# A nanobody against a deazaflavin-dependent nitroreductase

A glycine sits where an arginine-rich loop turns into a strand, and with no side chain to cover it, its backbone lies open to a binder. It belongs to our target, a deazaflavin-dependent nitroreductase family protein from Actinomycetes. Every structure here comes from a computer model, and every binding outcome is predicted from those structures, not measured.

The target: MPIPHFVTGFNKRYTNRALVHLAGRGPFVELEHVGRRTGAVYRVPLVALRHGERVTIALTYGPNVDWLKNLRAAGGGRMHLGTRLLQLGPPRRLPTADGLQRMPRVARPILPLTGTTDFIELDIRSEAPFAGW

The starting nanobody: QVQLVETGGGLVQAGGSLRLSCAASGNISSIKVFGWFRQAPGKQRELVAAILDETIINYADSVKGRFTISRDNTKGSVYLQMNSLKPEDTAVYYCAAEDRRRKNNKYDYWGRGTQVTVSS

Modelled complex:
């Protein structure tokens, strides 16, 4: 019995709308990145989790997205996570199993159902209290 | 209100070096990113380098390894050290800044530019 593809796309759309209301709390973060061609600053809401001096991001739209290319070109970016502003180094790819283990327990079965298999990790170079961008 | 003034342009032989300076004045605490852009005759303005902080720096591929952008937050200055200059680097160089308070994802403030000419 085949799994319907439209359920996966449906879930991604509703998940993004719910995440907007939770920005800055729990796993919901805002990533700031510098455009590799424009030089301008962009911000994108994401799900990310901190473990020690590292942050893990699930690539819910796959690995071929502009913000990831911008992070690689600039050698990092900044992240608003909880009450902190983090300075991040360049991204590294994680094996799918390692990425899933770093996610909250409730997200682990949901992410594969949405087709999310790609994860990255970034080192935290420094941090300060978040007082606005 | 931010004002940007470039200095340090001029004529230099290929292989030489120049250091461009950009003095920012006004409400400089509102600036989130500085950039250097250049425009050669008959060409579109292009990004040379952008600096958000000491470690988040983006360079155009054509200048990587030769140019270095830096900023001095205490003086409100931004610099572009240009080494190993080529005739292809000949352009008017502009300092620009993006205001953190604007939601337009573009550079809001621009200097008048400084001419850099690299002779062969």
């Amino acid at each position: 019995m085949p799994i319907p593809h439209f359920v996966t796309g449906f879930n991604k759309r509703y998940t993004n709308r719910a995440l907007v209301h939770l920005a800055g709390r729990g796993p919901f973060v805002e990533l700031e990145h510098v455009g590799r061609r424009t030089g301008a600053v962009y911000r994108v809401p994401l799900v990310a989790l901190r473990h020690g001096e590292r942050v893990t991001i699930a690539l819910t739209y796959g690995p071929n997205v502009d913000w990831l290319k911008n992070l690689r070109a600039a050698g990092g970016g900044r992240m608003h996570l909880g009450t902190r502003l983090l300075q991040l180094g360049p991204p590294r790819r994680l094996p799918t199993a390692d990425g899933l283990q770093r996610m909250p327990r409730v997200a682990r079965p949901i992410l594969p159902l949405t087709g999310t298999t790609d994860f990255i990790e970034l080192d935290i170079r420094s941090e300060a209290p978040f007082a606005g961008w | 209100q931010v004002q940007l003034v470039e200095t340090g342009g001029g004529l230099v032989q290929a292989g030489g070096s120049l250091r461009l300076s950009c003095a920012a004045s006004g409400n400089i605490s509102s600036i989130k990113v500085f950039g250097w852009f250049r425009q050669a005759p008959g060409k579109q303005r292009e990004l040379v380098a952008a600096i958000l902080d000491e470690t988040i720096i983006n360079y155009a591929d054509s200048v990587k390894g030769r140019f270095t952008i830096s900023r001095d937050n205490t003086k409100g200055s931004v610099y572009l050290q240009m080494n190993s200059l080529k005739p292809e680097d000949t352009a008017v160089y502009y300092c620009a800044a993006e205001d953190r308070r604007r939601k337009n994802n573009k550079y809001d403030y621009w200097g008048r530019g400084t001419q850099v000419t690299v002779s062969s």

Numbering runs sequentially along each chain, not by an antibody scheme. The nanobody's CDR3 loop lies along the target's G39, A40 and V41, while CDR2 covers V34 and the stretch from G76 to R78. Each round mutates binder residues and is compared with the current lead, initially the starting design.

## The strand and its neighbours

What happens with K106R/Y107W? K106 only grazes the target's A40, while Y107 rests on G39 and A40 and hydrogen-bonds to the G39 backbone. The pair comes out far behind in the prediction, with no reliable placement on the target. Tryptophan may fit poorly where tyrosine lay, but the two effects cannot be separated.

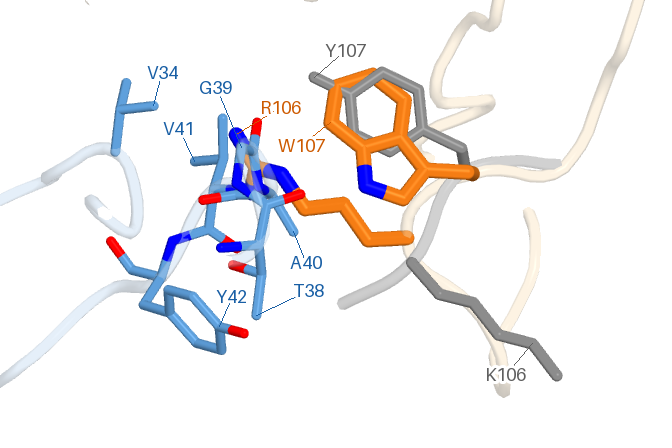
K106R/Y107W laid onto the earlier pose by G39, A40 and V41, with old side chains gray, new ones orange and target residues blue. Throughout, dashed lines are the polar contacts of just the one model drawn; the text goes by what most predictions agree on, which may be fewer bonds.

How does I56L/E98L fare? I56 lies against the target's G76 and G77; E98 touches A40 and hydrogen-bonds to the V41 backbone. The modelled interface deteriorates. Both leucines keep the packing, and the binder's K32 gains a salt bridge to the target's E32, while its N58 gains backbone hydrogen bonds. However, position 98 loses its hydrogen bond, V33 leaves the target's V41, and Y107 leaves A40. Neither mutation can be blamed individually.

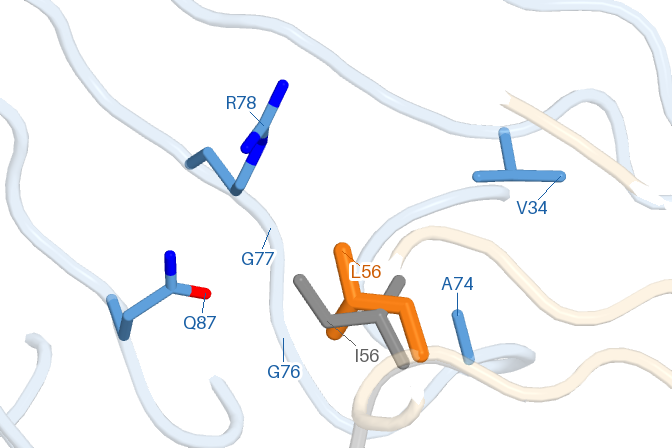
I56L beside the target's G76 and G77.

What about L52F/Y107N? L52 nestles against the target's V34 and R78, and Y107 covers G39 and A40. This design falls far behind in the prediction and finds no convincing pose. Extra bulk at 52, the missing ring at 107, or both could be responsible.

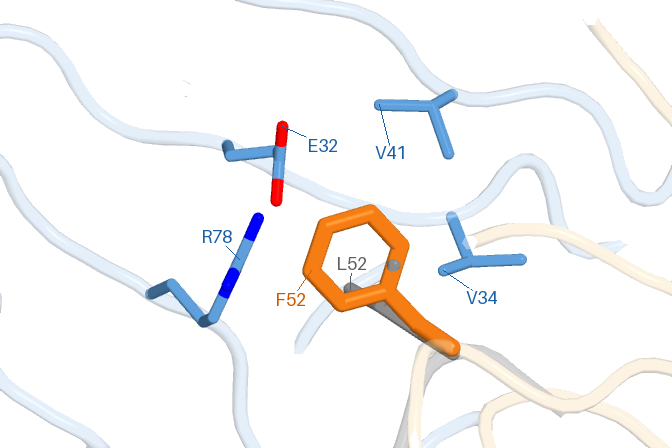
L52F laid onto the earlier pose near E32, V34 and R78.

Where does V33W/N105G take us? The binder's V33 touches the target's V41, and N105 hydrogen-bonds to the V41 backbone while leaning on Y42. The modelled interface deteriorates sharply, leaving no dependable arrangement to inspect. Tryptophan might crowd the strand, and glycine might loosen CDR3.

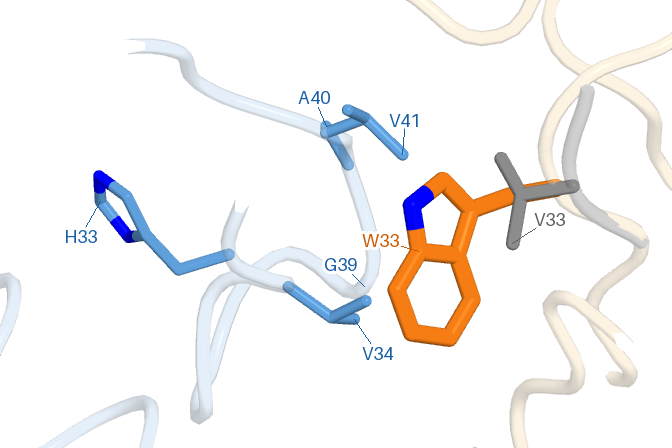
V33W laid onto the earlier pose near V34, A40 and V41.

And E98I/R100K? E98 contacts A40 and the V41 backbone, while R100 hydrogen-bonds to the backbone of the target's W133. The pair comes out far ahead in the prediction and becomes the current lead. Both hydrogen bonds go: I98 rests on A40, and K100 merely brushes W133. The binder's K32 forms a salt bridge with the target's E32, N105 shifts its packing from Y42 to V41, and V33 leaves V41.

Removing a charge beside nonpolar A40 may help, but E98L removed it too, and that salt bridge also appeared in the earlier setback. Isoleucine's shape or the accompanying mutations could make the difference.

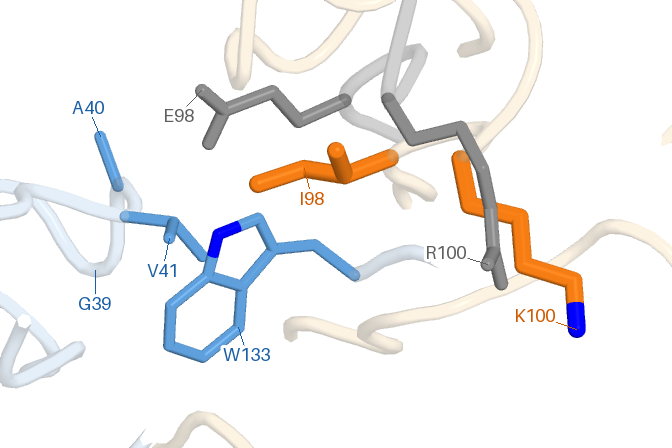
E98I/R100K with the target's A40, V41 and W133.

## CDR2 and the neighbouring CDR3

What does D53T do to this design? D53, in CDR2, hydrogen-bonds to the target's Q87. The modelled interface improves, and T53 is carried forward. Threonine hardly reaches Q87, so the contacts do not explain the gain. Perhaps a neutral residue costs less to strip of water than aspartate does.

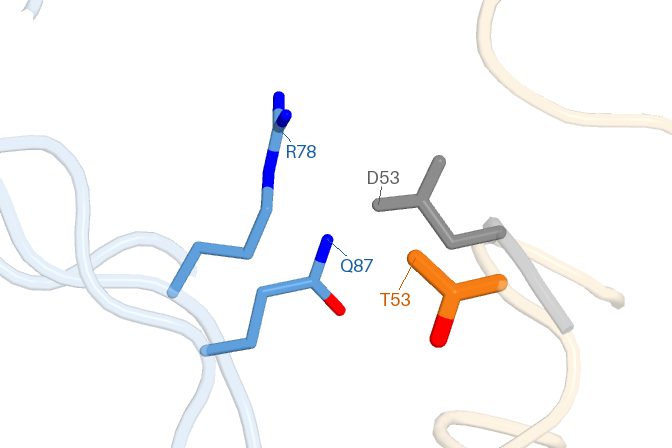
D53T near the target's R78 and Q87.

How is N58W received? N58 hydrogen-bonds to the backbone of the target's G35 and sits against R36 and A73. The mutant lands far behind in the prediction, without a trustworthy pose. The space between those residues is probably too tight for a double ring.

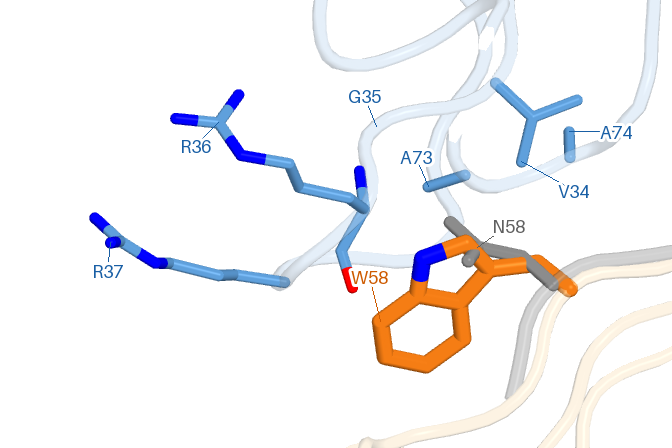
N58W laid onto the earlier pose among G35, R36 and A73.

What follows from N105I, back in CDR3? N105 packs against the target's V41, and their backbones share a hydrogen bond. The modelled interface deteriorates. I105 only skims A40, V41 and Y42, and the bond is gone. A side chain can influence a backbone bond by shaping its loop, and asparagine may support a shape that isoleucine, and perhaps glycine, does not.

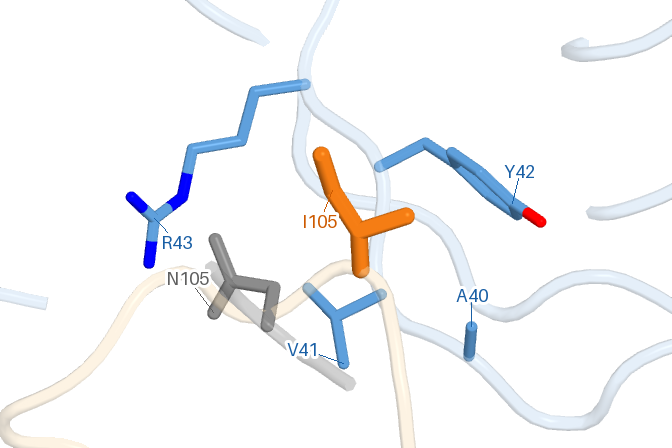
N105I alongside A40, V41 and Y42.

What if we combine L52Y/I56T? L52 covers the target's V34 and R78, and I56 covers G76 and G77. The combination finishes far behind in the prediction, and its placement is uncertain. Each mutation puts a hydroxyl into a hydrophobic contact, and tyrosine adds bulk as well; either could upset the fit.

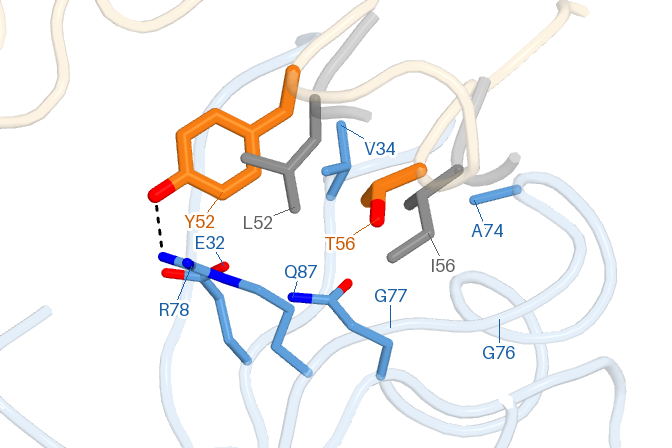
L52Y/I56T near V34, G76, G77 and R78.

How does I98Q/K106E compare? I98 rests on the target's A40, while K106 has no lasting contact. The modelled interface deteriorates severely. Q98 trades A40 for packing and a backbone hydrogen bond at V41, and E106 still makes no stable contact. N105 swings from V41 to Y42, while the binder's K32 and A50 pick up V41 and G39. This resembles the starting arrangement and suggests that a polar residue suits 98 less well than isoleucine, though the charge reversal at 106 may also matter.

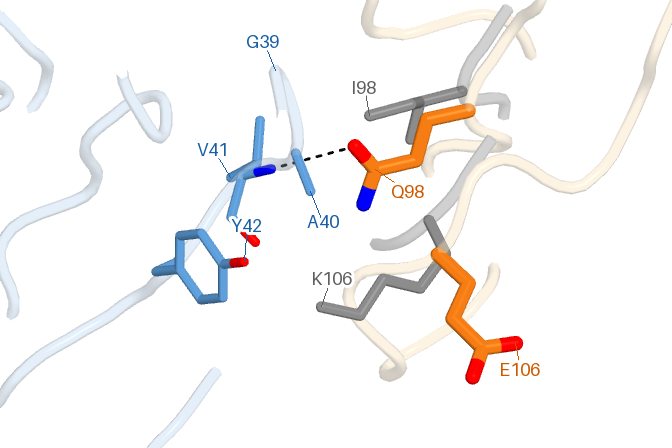
I98Q/K106E by the target's G39 to Y42.

## CDR2 from rim to centre

What changes with T55Y? In the current lead, T55 touches and hydrogen-bonds to the target's R125. The prediction is essentially level, so threonine stays. Y55 gives up that bond but lies against Q87 and R125, while the binder's T53 and I56 also engage Q87. The gains and the loss seem to cancel.

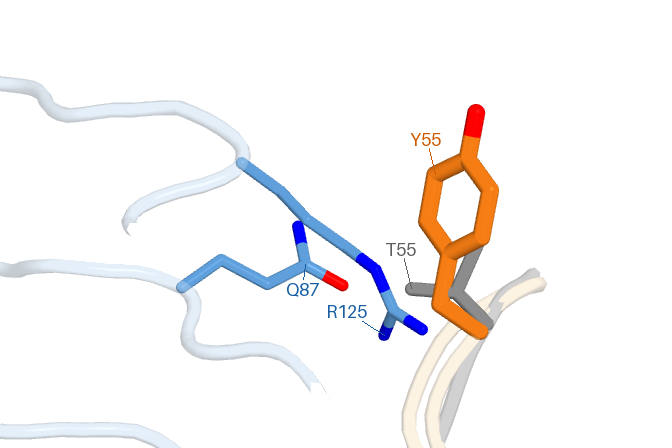
T55Y with the target's Q87 and R125.

What do we get from N58V? N58 still bonds to the G35 backbone and contacts R36 and A73. Valine comes out ahead in the prediction and joins the current lead. It loses the hydrogen bond and settles against the target's V34, R36 and A74. Set beside N58W, this suggests a small recess that favors compact hydrophobic packing.

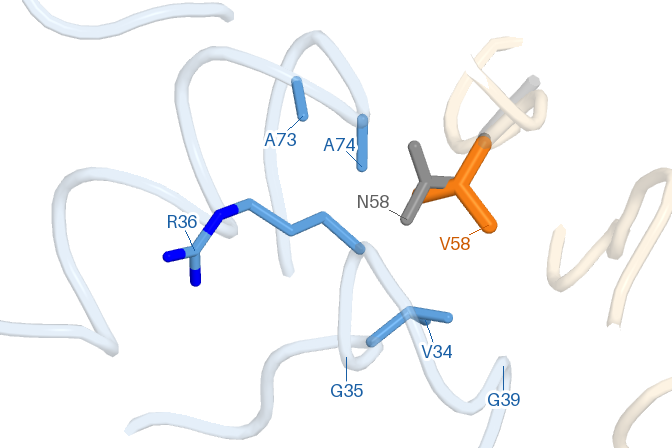
N58V among V34, R36 and A74.

How does L52F behave on its own? Leucine is still seated on the target's V34 and R78. The modelled interface deteriorates. Phenylalanine keeps both contacts and reaches the target's E32 too, so the loss is not for want of contact. A rigid ring may fit less comfortably, or crowd that charged side chain.

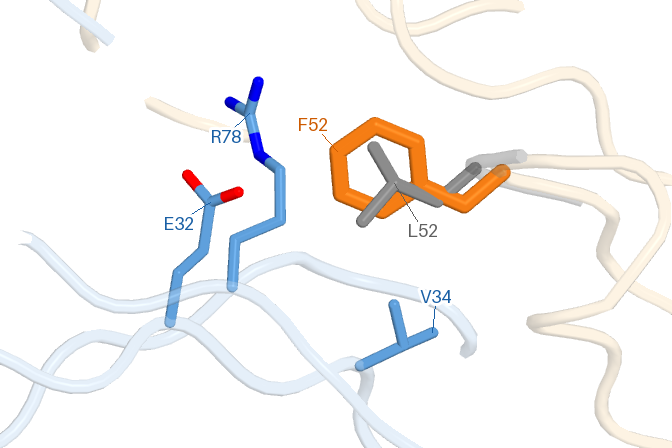
L52F against the target's E32, V34 and R78.

And T55L? T55 supplies a hydrogen bond to the target's R125. The modelled interface neither improves nor deteriorates appreciably, and the current lead stands. L55 packs against Q87 and R125, and T53 and I56 again engage Q87. As with tyrosine, packing appears to make up for the lost bond.

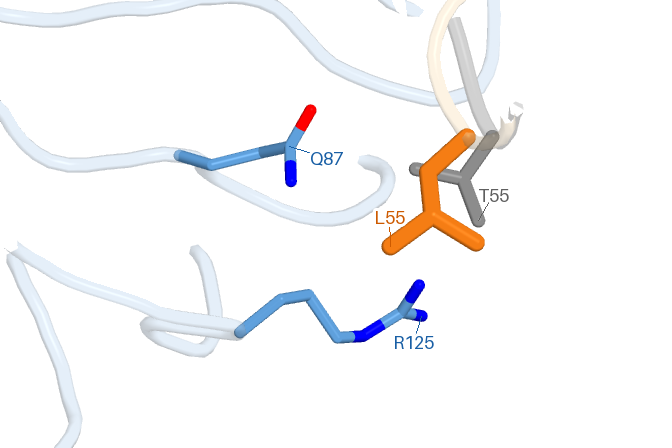
T55L beside Q87 and R125.

## The glycine patches and their surroundings

What is the effect of Y107T? Y107 lies over the target's G39 and hydrogen-bonds to its backbone. Threonine comes out far behind in the prediction, with no settled pose. It has a hydroxyl but lacks tyrosine's reach and flat face. This single mutation suggests that the ring's fit matters, consistent with the earlier pairs containing tryptophan or asparagine here.

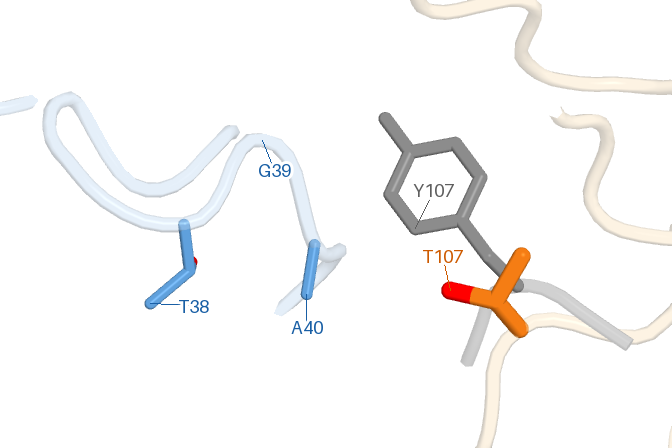
Y107T laid onto the earlier pose by T38, G39 and A40.

Where does L52R leave us? L52 touches the target's V34 and R78. The modelled interface deteriorates drastically, and no credible pose emerges. Although the target's E32 is nearby, arginine would put a positive charge beside R78 and against nonpolar V34. Like the aromatic replacements, it is also larger than leucine.

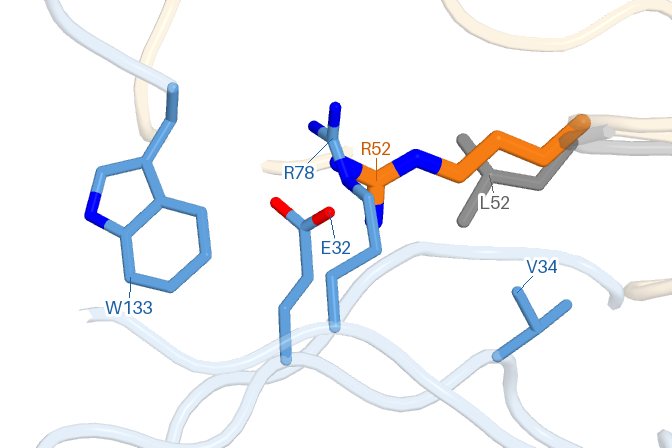
L52R laid onto the earlier pose near E32, V34 and R78.

What does I56A bring? I56 spans the target's G76 and G77. In the prediction, alanine trails far behind. It makes only glancing contact with A74, G76 and G77, and T55 loses its bond to R125. Glycines offer no side chains, so the binder probably has to supply the bulk. The earlier pair containing leucine also lost ground, which hints that shape counts too.

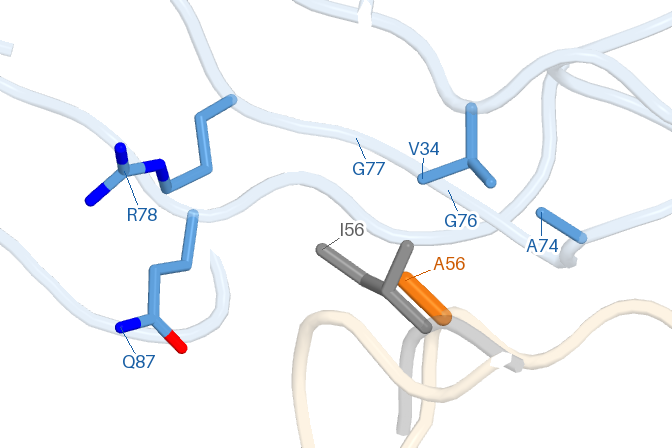
I56A facing A74, G76 and G77.

What about T53V? T53 is only just in touch with the target's Q87. The prediction shows little change, and threonine is retained. Valine contacts Q87 just as lightly, so the hydroxyl seems dispensable. That fits the idea that D53T helped by removing a charge.

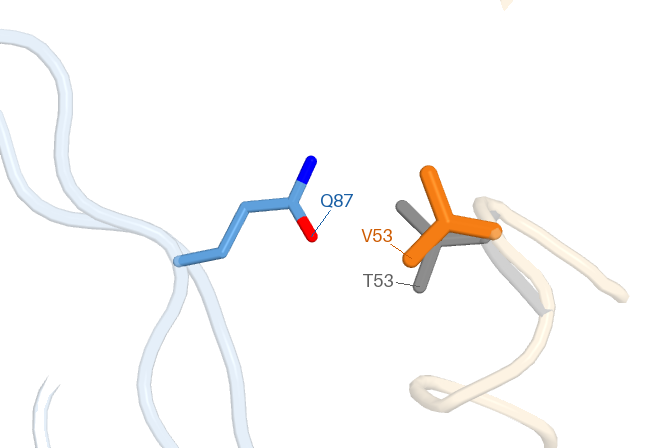
T53V near the target's Q87.

## The assembled interface

The best design overall carries D53T/N58V/E98I/R100K. It comes out far ahead of the start in the prediction, and its interface is modelled with confidence.

Its sequence: QVQLVETGGGLVQAGGSLRLSCAASGNISSIKVFGWFRQAPGKQRELVAAILTETIIVYADSVKGRFTISRDNTKGSVYLQMNSLKPEDTAVYYCAAIDKRRKNNKYDYWGRGTQVTVSS

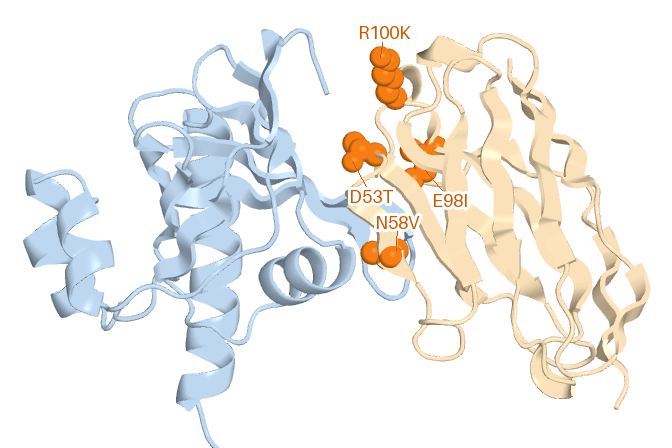
The final complex, with the target pale blue, the binder pale orange and the side chains that differ from the start as orange spheres.

So what does this target want? Along its G39 to V41 strand, the predictions favor tyrosine at binder position 107 to cover G39, and asparagine at 105, whose backbone pairs with V41. Isoleucine at 98 rests on A40, though it was only introduced together with lysine at 100. In CDR2, they favor closely fitted aliphatic side chains: leucine at 52 on V34 and R78, isoleucine at 56 on G76 and G77, and valine at 58 among V34, R36 and A74.

Several supporting contacts were never probed by mutation. The binder's K32 pairs with the target's E32, despite lying near R43 and R78; L47 and A50 help cover G39; and I57 shares a backbone hydrogen bond with A74.

The rim is more forgiving, with threonine or valine at 53 and threonine, tyrosine or leucine at 55 performing about equally. The predictions argue against aspartate at 53, larger or charged residues at 52, a bulky ring at 58, and shrinking 56 or 107. They favor a snug fit over extra hydrogen bonds, since every step forward gave up at least one.